# Fitting a minibinder to a NUDIX domain surface

How does a small protein grip a surface that mixes exposed backbone, greasy side chains and charges of both signs? It has to cover the nonpolar parts while compensating polar groups for the water they lose. That is the problem posed by our target, a NUDIX domain-containing protein from Bacillaceae.

Target sequence: MTHQTTVVWGQHPVRLKWQRSKLIGNKDTVTSVHGCCFHEGKILLVKVKKRGFNLPGGHIEGNETPEEALHREVFEEGSVKGKATYIGAIEVNHEENPYFDPNGKYPIIGYQLFYRLDIEECHTFQRKHETTTRIWMEPEEVPYVIDDHDIIHSIIEEAKMVKSVY

Starting binder, 67 residues: MLFDFLNNEIRMFTFSELFPAFMEYLAKVGIDPDTPSEDELQRLMRAFLEEYFEELDAEEAAEKARQ

The predicted pose of the binder on its target:
Amino acid sequence: MTHQTTVVWGQHPVRLKWQRSKLIGNKDTVTSVHGCCFHEGKILLVKVKKRGFNLPGGHIEGNETPEEALHREVFEEGSVKGKATYIGAIEVNHEENPYFDPNGKYPIIGYQLFYRLDIEECHTFQRKHETTTRIWMEPEEVPYVIDDHDIIHSIIEEAKMVKSVY
Amino acid sequence: MLFDFLNNEIRMFTFSELFPAFMEYLAKVGIDPDTPSEDELQRLMRAFLEEYFEELDAEEAAEKARQ
Repeated sequence: MTHQTTVVWGQHPVRLKWQRSKLIGNKDTVTSVHGCCFHEGKILLVKVKKRGFNLPGGHIEGNETPEEALHREVFEEGSVKGKATYIGAIEVNHEENPYFDPNGKYPIIGYQLFYRLDIEECHTFQRKHETTTRIWMEPEEVPYVIDDHDIIHSIIEEAKMVKSVY
Repeated sequence: MLFDFLNNEIRMFTFSELFPAFMEYLAKVGIDPDTPSEDELQRLMRAFLEEYFEELDAEEAAEKARQ
């Protein structure tokens, strides 16, 4: 099982490295948060218009803490609330991208944080803006739905093991 | 309500509920479900999901435009 891989985002190489339990000291480098939201052993995915299914998540906004952003994003996209447990971070490294804009909005090395969320409330789905559906599935089914780097499937496996309410 | 339902009442909508529609998709495109490799099934499922949910999104948009 790999801890690091290289992907192509917008035709540019990006190096991804999974770091279990890694605490990020500089909050300015935390770009996004993502939730592995579980109910009765099934994980929640959401679909955004013109894109496929993915874990609920998004960018940190304003002066939010990462956990505050996680709760906001999972409610906005999946209409769920629950208890969050930090899993770790993907380090997103742009150093091998010759077109990286150092004056752009992203750090040359940034972090995507991943949480397990044990769902306690499931509200009526609020199809807001770009999020059009939500679906629950067995974790083993996720490879049929998400075509992404190997790291995401490893994170989901770790989320299953971090803490189980039942 | 703790759960939601895509096409009706609030409940949890699960991936397995799409399997009959996926089988119809495979039949429509002429693929025996026992023939593809795991990787091919993953690609076929993702193509099916893109078509299926794009159609549902378009139907919902048309319905809202009529209100």

The binder meets the target with an opening loop, a short strand and two helices. All structures and binding outcomes here come from computation, and none from measurement.

## M12D/T14F/R46E/E54W

The binder's strand residues Met12 and Thr14 touch target Lys42, with Met12 also reaching His39 and Trp136. In its second helix, Arg46 hydrogen-bonds to target Pro143 and lies against Asp147, while Glu54 grazes target Lys50. What follows from M12D/T14F/R46E/E54W?

Predicted binding is greatly reduced, and no reliable bound arrangement emerges. Glutamate may repel target Asp147, but four simultaneous replacements prevent assigning blame.

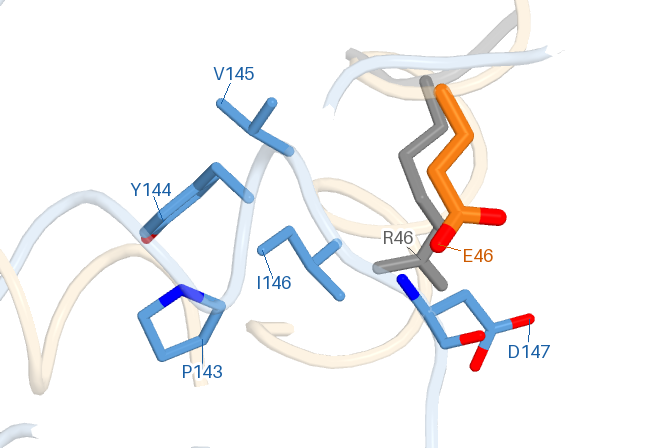
R46E overlaid on the earlier pose near target Pro143 to Asp147, with the old side chain gray, the new one orange and target residues blue. In every panel, a dashed line is a polar contact in that particular model; the text goes by what most predictions agree on, which may be fewer bonds.

## F3H

Binder Phe3, in the opening loop, rests against target His39 and Cys122. Does a more polar ring, histidine, make a difference?

Predicted binding is essentially unchanged, so the starting design stays. His3 finds no lasting partner and binder Asp57 loses its salt bridge, but new contacts from binder Leu2 and Arg11 may compensate.

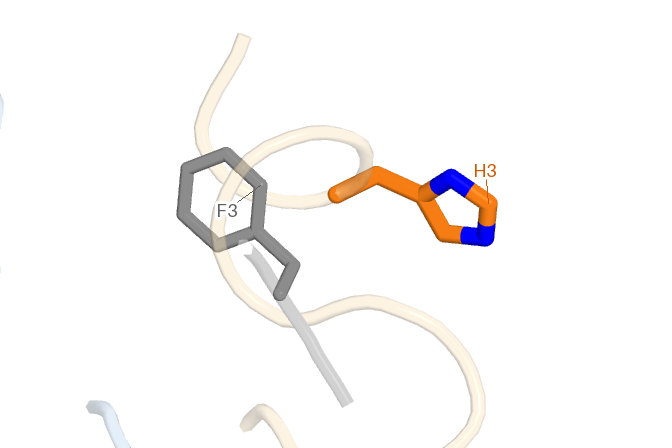
F3H, with the old binder overlaid on the new pose and no target residue close enough to draw.

## L18M

In the binder's first helix, Leu18 only brushes target Ile135. How does flexible methionine fare there?

The mutant has reduced predicted binding and no dependable placement. So faint a contact explains little, though branched leucine may help support the binder's own fold.

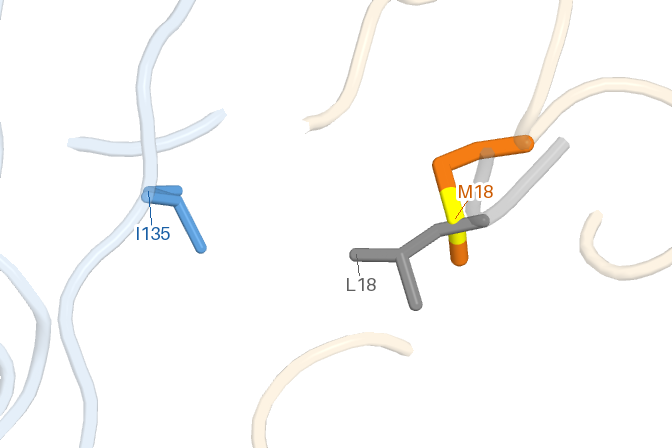
L18M beside target Ile135.

## Q42W

Gln42, in the binder's second helix, lies against target Pro143 and Tyr144. What happens when those rings meet tryptophan?

Predicted binding is reduced, and the complex becomes uncertain. Aromatic side chains often pair well with proline and tyrosine, but the indole may be too bulky here.

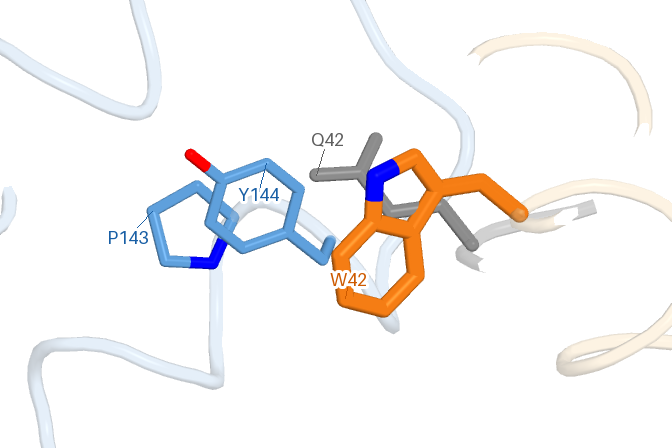
Q42W beside target Pro143 and Tyr144.

## M45H

One helical turn along, binder Met45 also leans on target Tyr144. What does histidine do in its place?

It improves predicted binding, making this mutant the best design so far. His45 keeps the packing and adds a hydrogen bond to the backbone of Tyr144, a likely source of the gain. Other contacts appear too, including binder Leu49 against target Phe53.

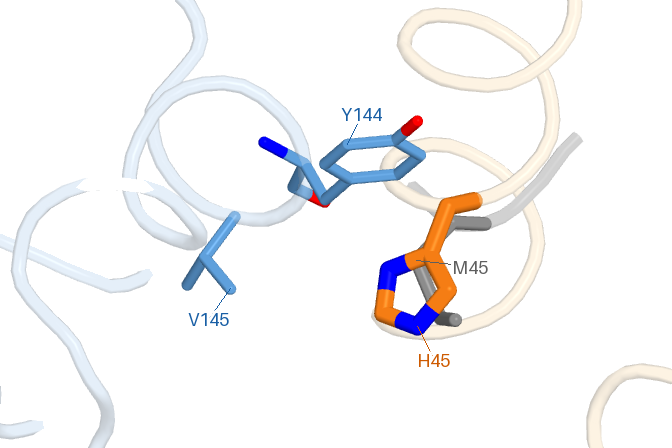
M45H beside target Tyr144 and Val145.

## D57Y

Farther down that helix, binder Asp57 now only skims target Lys49, Arg127 and Thr132. Suppose it becomes tyrosine: what would you expect?

Predicted binding is sharply reduced, with no convincing pose. The sparse contacts do not explain this, although a negative charge may be useful near those basic target residues.

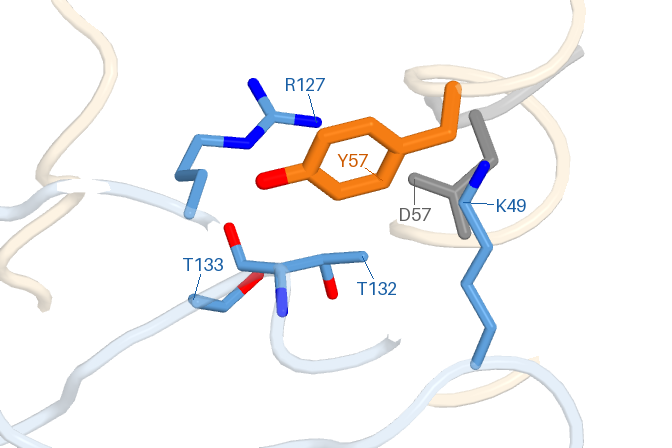
D57Y overlaid on the earlier pose near target Lys49, Arg127, Thr132 and Thr133.

## M12S

In the best design so far, strand residue Met12 sits against target Trp136. What comes of shrinking it to serine?

Predicted binding is greatly improved, and the replacement is carried forward. Ser12 touches target Phe125 and hydrogen-bonds to target Arg134, suggesting that a short polar group suits this spot better than a long greasy one.

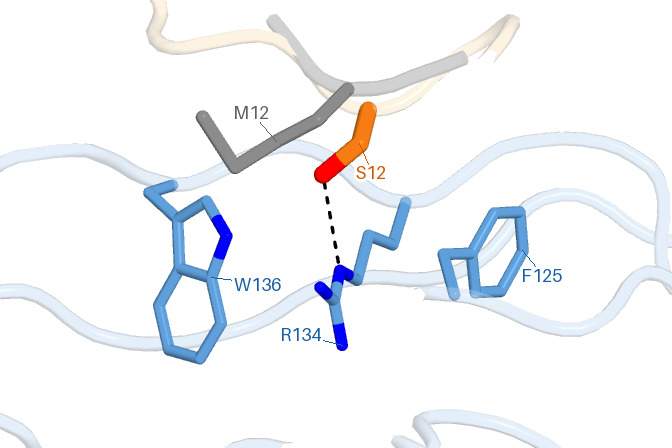
M12S among target Phe125, Arg134 and Trp136.

## S12D/F13Y/D39A/E54A

Binder Ser12 contacts target Phe125 and Arg134, and its neighbour Phe13 pairs with the target backbone at Arg134 and Trp136. The binder's helical Asp39 and Ala-bound position Glu54 have no steady partners. How does S12D/F13Y/D39A/E54A compare?

With improved predicted binding, this mutant becomes the best design so far. Asp12 forms a salt bridge with target Arg134 and a hydrogen bond to Trp136. Tyr13 preserves the backbone pairing, and the alanines make no lasting target contact. The new charge pair is a plausible cause, but no replacement is tested alone.

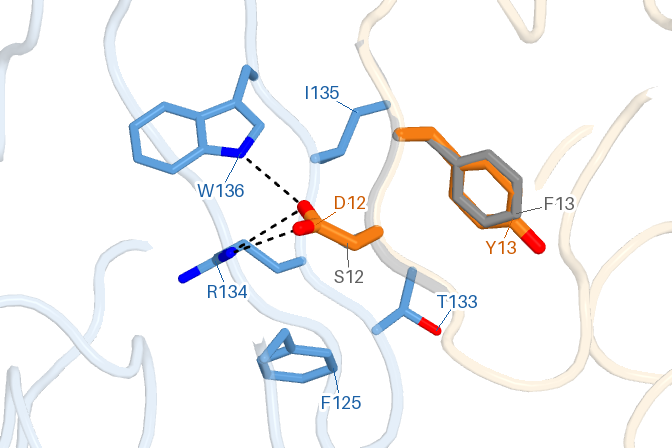
F13Y and S12D beside target Phe125 and Thr133 to Trp136.

## I10Q/R11S/Q42Y/R46Y

In the binder's loop, Ile10 touches target Phe125, and Arg11 lies along target Arg127, Thr132 and Thr133. Binder Gln42 and Arg46 both meet target Pro143 and Tyr144. Where does I10Q/R11S/Q42Y/R46Y lead?

It leads to greatly reduced predicted binding. Both tyrosines keep the helix contacts, and Tyr46 adds a hydrogen bond to the target backbone. However, Gln10 scarcely reaches Phe125, and Ser11 covers less surface despite bonding to Arg127. Lost loop packing or lost positive charge may outweigh the new bonds.

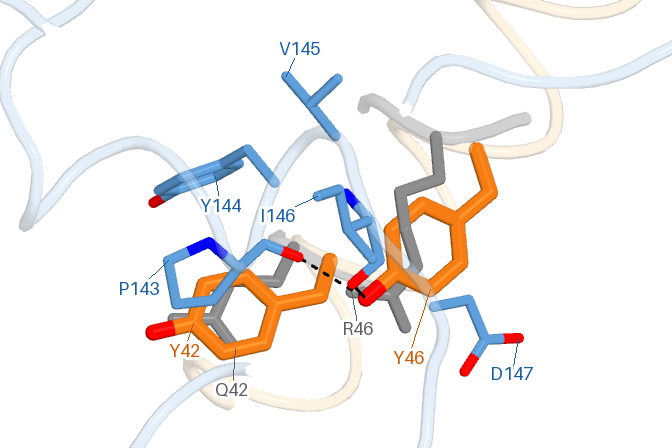
R46Y and Q42Y beside target Pro143 to Asp147.

## D12W/Y13I/H45Y/F53Q

Binder Asp12 pairs with target Arg134, Tyr13 with the target strand, and His45 with target Tyr144. The binder's helical Phe53 nestles against the target's Lys47, Phe53 and Thr133. What is the effect of D12W/Y13I/H45Y/F53Q?

Predicted binding is heavily reduced, leaving no trustworthy complex. Removing a salt bridge and an aromatic contact could both matter, but their effects cannot be separated.

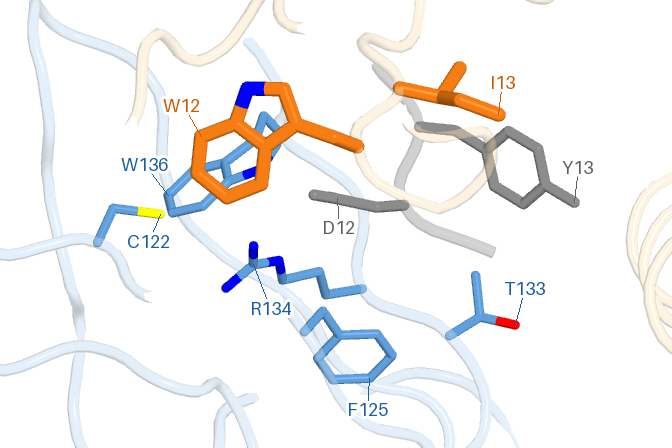
D12W and Y13I near target Phe125, Thr133, Arg134 and Trp136.

## N8Q/Y13Q/E38D/F53Q

Binder Asn8, in the loop, has no steady partner, and helical Glu38 just grazes target Tyr144. The binder's Tyr13 and Phe53 both touch target Thr133. What about N8Q/Y13Q/E38D/F53Q?

The mutant cannot be placed reliably, and its predicted binding is much reduced. Exchanging two interface rings for glutamine seems a likelier cause than the conservative replacements, though none is isolated.

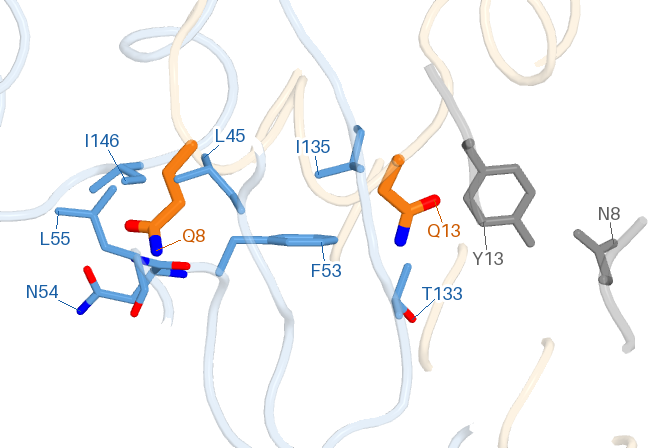
Y13Q and N8Q overlaid on the earlier pose, with target residues including Phe53, Thr133 and Ile135.

## H45M

Binder His45 rests on target Tyr144 and bonds to its backbone. With the binder's strand now altered, does returning to methionine matter?

It does: predicted binding is reduced, and histidine stays. Met45 retains the packing without the hydrogen bond, supporting the idea that this bond contributes.

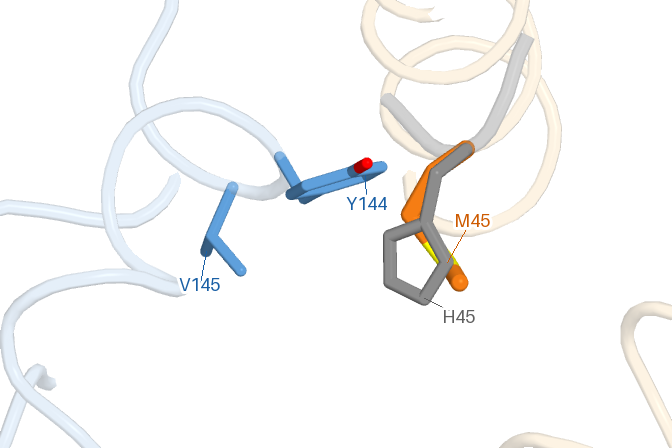
H45M beside target Tyr144 and Val145.

## R46I

Binder Arg46 stretches along target Tyr144 to Asp147 and hydrogen-bonds to the backbone of Pro143. How does isoleucine serve here?

This replacement reduces predicted binding. Ile46 touches the same stretch but cannot make that bond. Its loss, perhaps with the loss of positive charge near target Asp147, probably accounts for the difference.

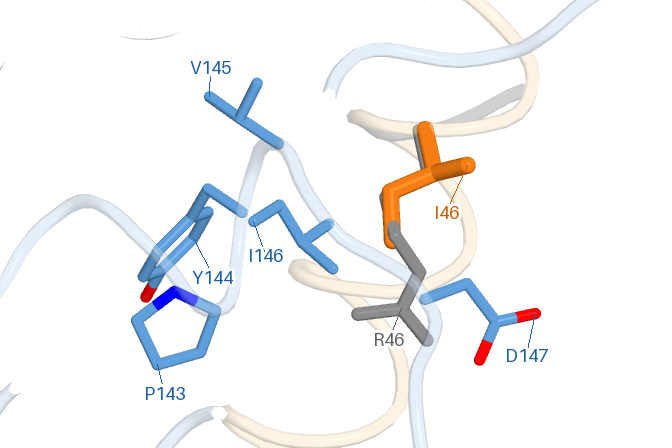
R46I beside target Pro143 to Asp147.

## K64R

Near the end of the binder's second helix, Lys64 has no lasting contact with the target. Does arginine change anything?

Predicted binding is about unchanged, and lysine is retained. Arg64 finds no partner either, as might be expected when the charge is conserved outside the interface.

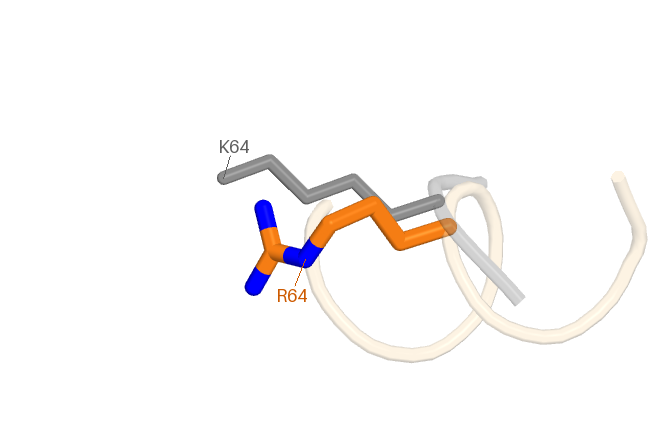
K64R, with no target residue near enough to draw.

## Y13V/H45L/R46N/F53R

Binder Tyr13 and Phe53 meet target Thr133, while binder His45 and Arg46 bond to the target backbone at Tyr144 and Pro143. What does Y13V/H45L/R46N/F53R bring?

Predicted binding is strongly reduced, and no credible pose remains. The single replacements at binder positions 45 and 46 suggest that lost hydrogen bonds contribute. Binder Arg53 might also repel target Lys47.

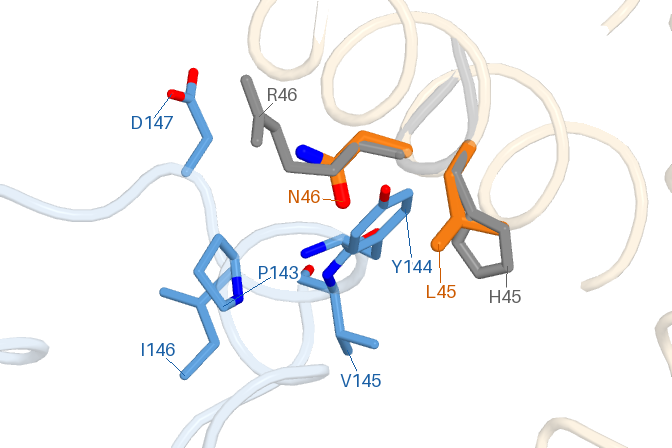
R46N and H45L overlaid on the earlier pose near target Pro143 to Asp147.

## F53Y

The binder's Phe53 fits against the target's Lys47, Phe53 and Thr133. Tyrosine adds a hydroxyl to the ring. How does the complex respond?

Predicted binding is greatly reduced, and the binder shifts. Tyr53 trades target Lys47 for Ile135, binder Arg11 loses its packing, and binder Asn8 gains hydrogen bonds to target Thr124. The hydroxyl may lack room or a polar partner in the original arrangement.

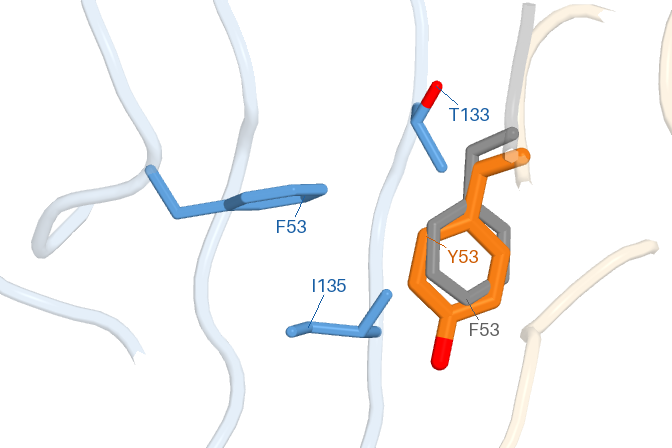
F53Y near target Phe53, Thr133 and Ile135, with the old binder overlaid on the new pose.

## What does this target want?

The best design overall carries M12D/F13Y/D39A/M45H/E54A, and its predicted binding is greatly improved over the start.

Final sequence: MLFDFLNNEIRDYTFSELFPAFMEYLAKVGIDPDTPSEAELQRLHRAFLEEYFAELDAEEAAEKARQ

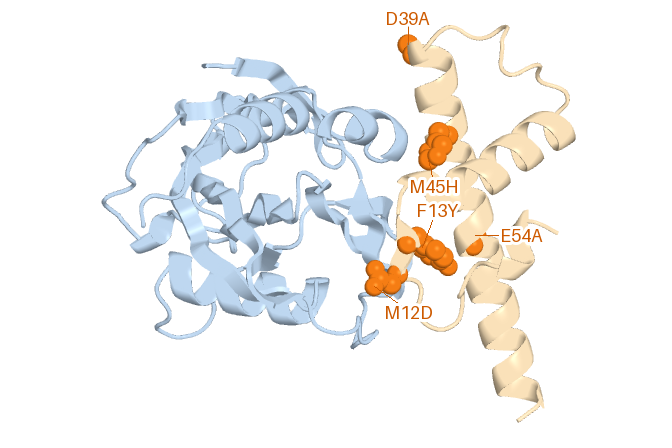
The whole final complex, with the target pale blue, the binder pale orange and side chains that differ from the start as orange spheres.

The predictions favor a binder whose backbone at positions 11, 13 and 15 pairs with the target strand at Arg134 and Trp136. At binder position 12 they favor a short polar side chain, serine or aspartate, that engages target Arg134. Position 13 accommodates phenylalanine or tyrosine, and binder Phe15, never varied, covers target Met137, Tyr144 and Val145.

Along the binder's second helix, they favor side chains that both pack and bond to the target backbone: histidine at 45 and arginine at 46. They also favor phenylalanine at 53 and keeping Leu18, Gln42 and Asp57.

The predictions argue against purely nonpolar replacements at binder positions 45 and 46, tryptophan at 42, and tyrosine at 53 or 57.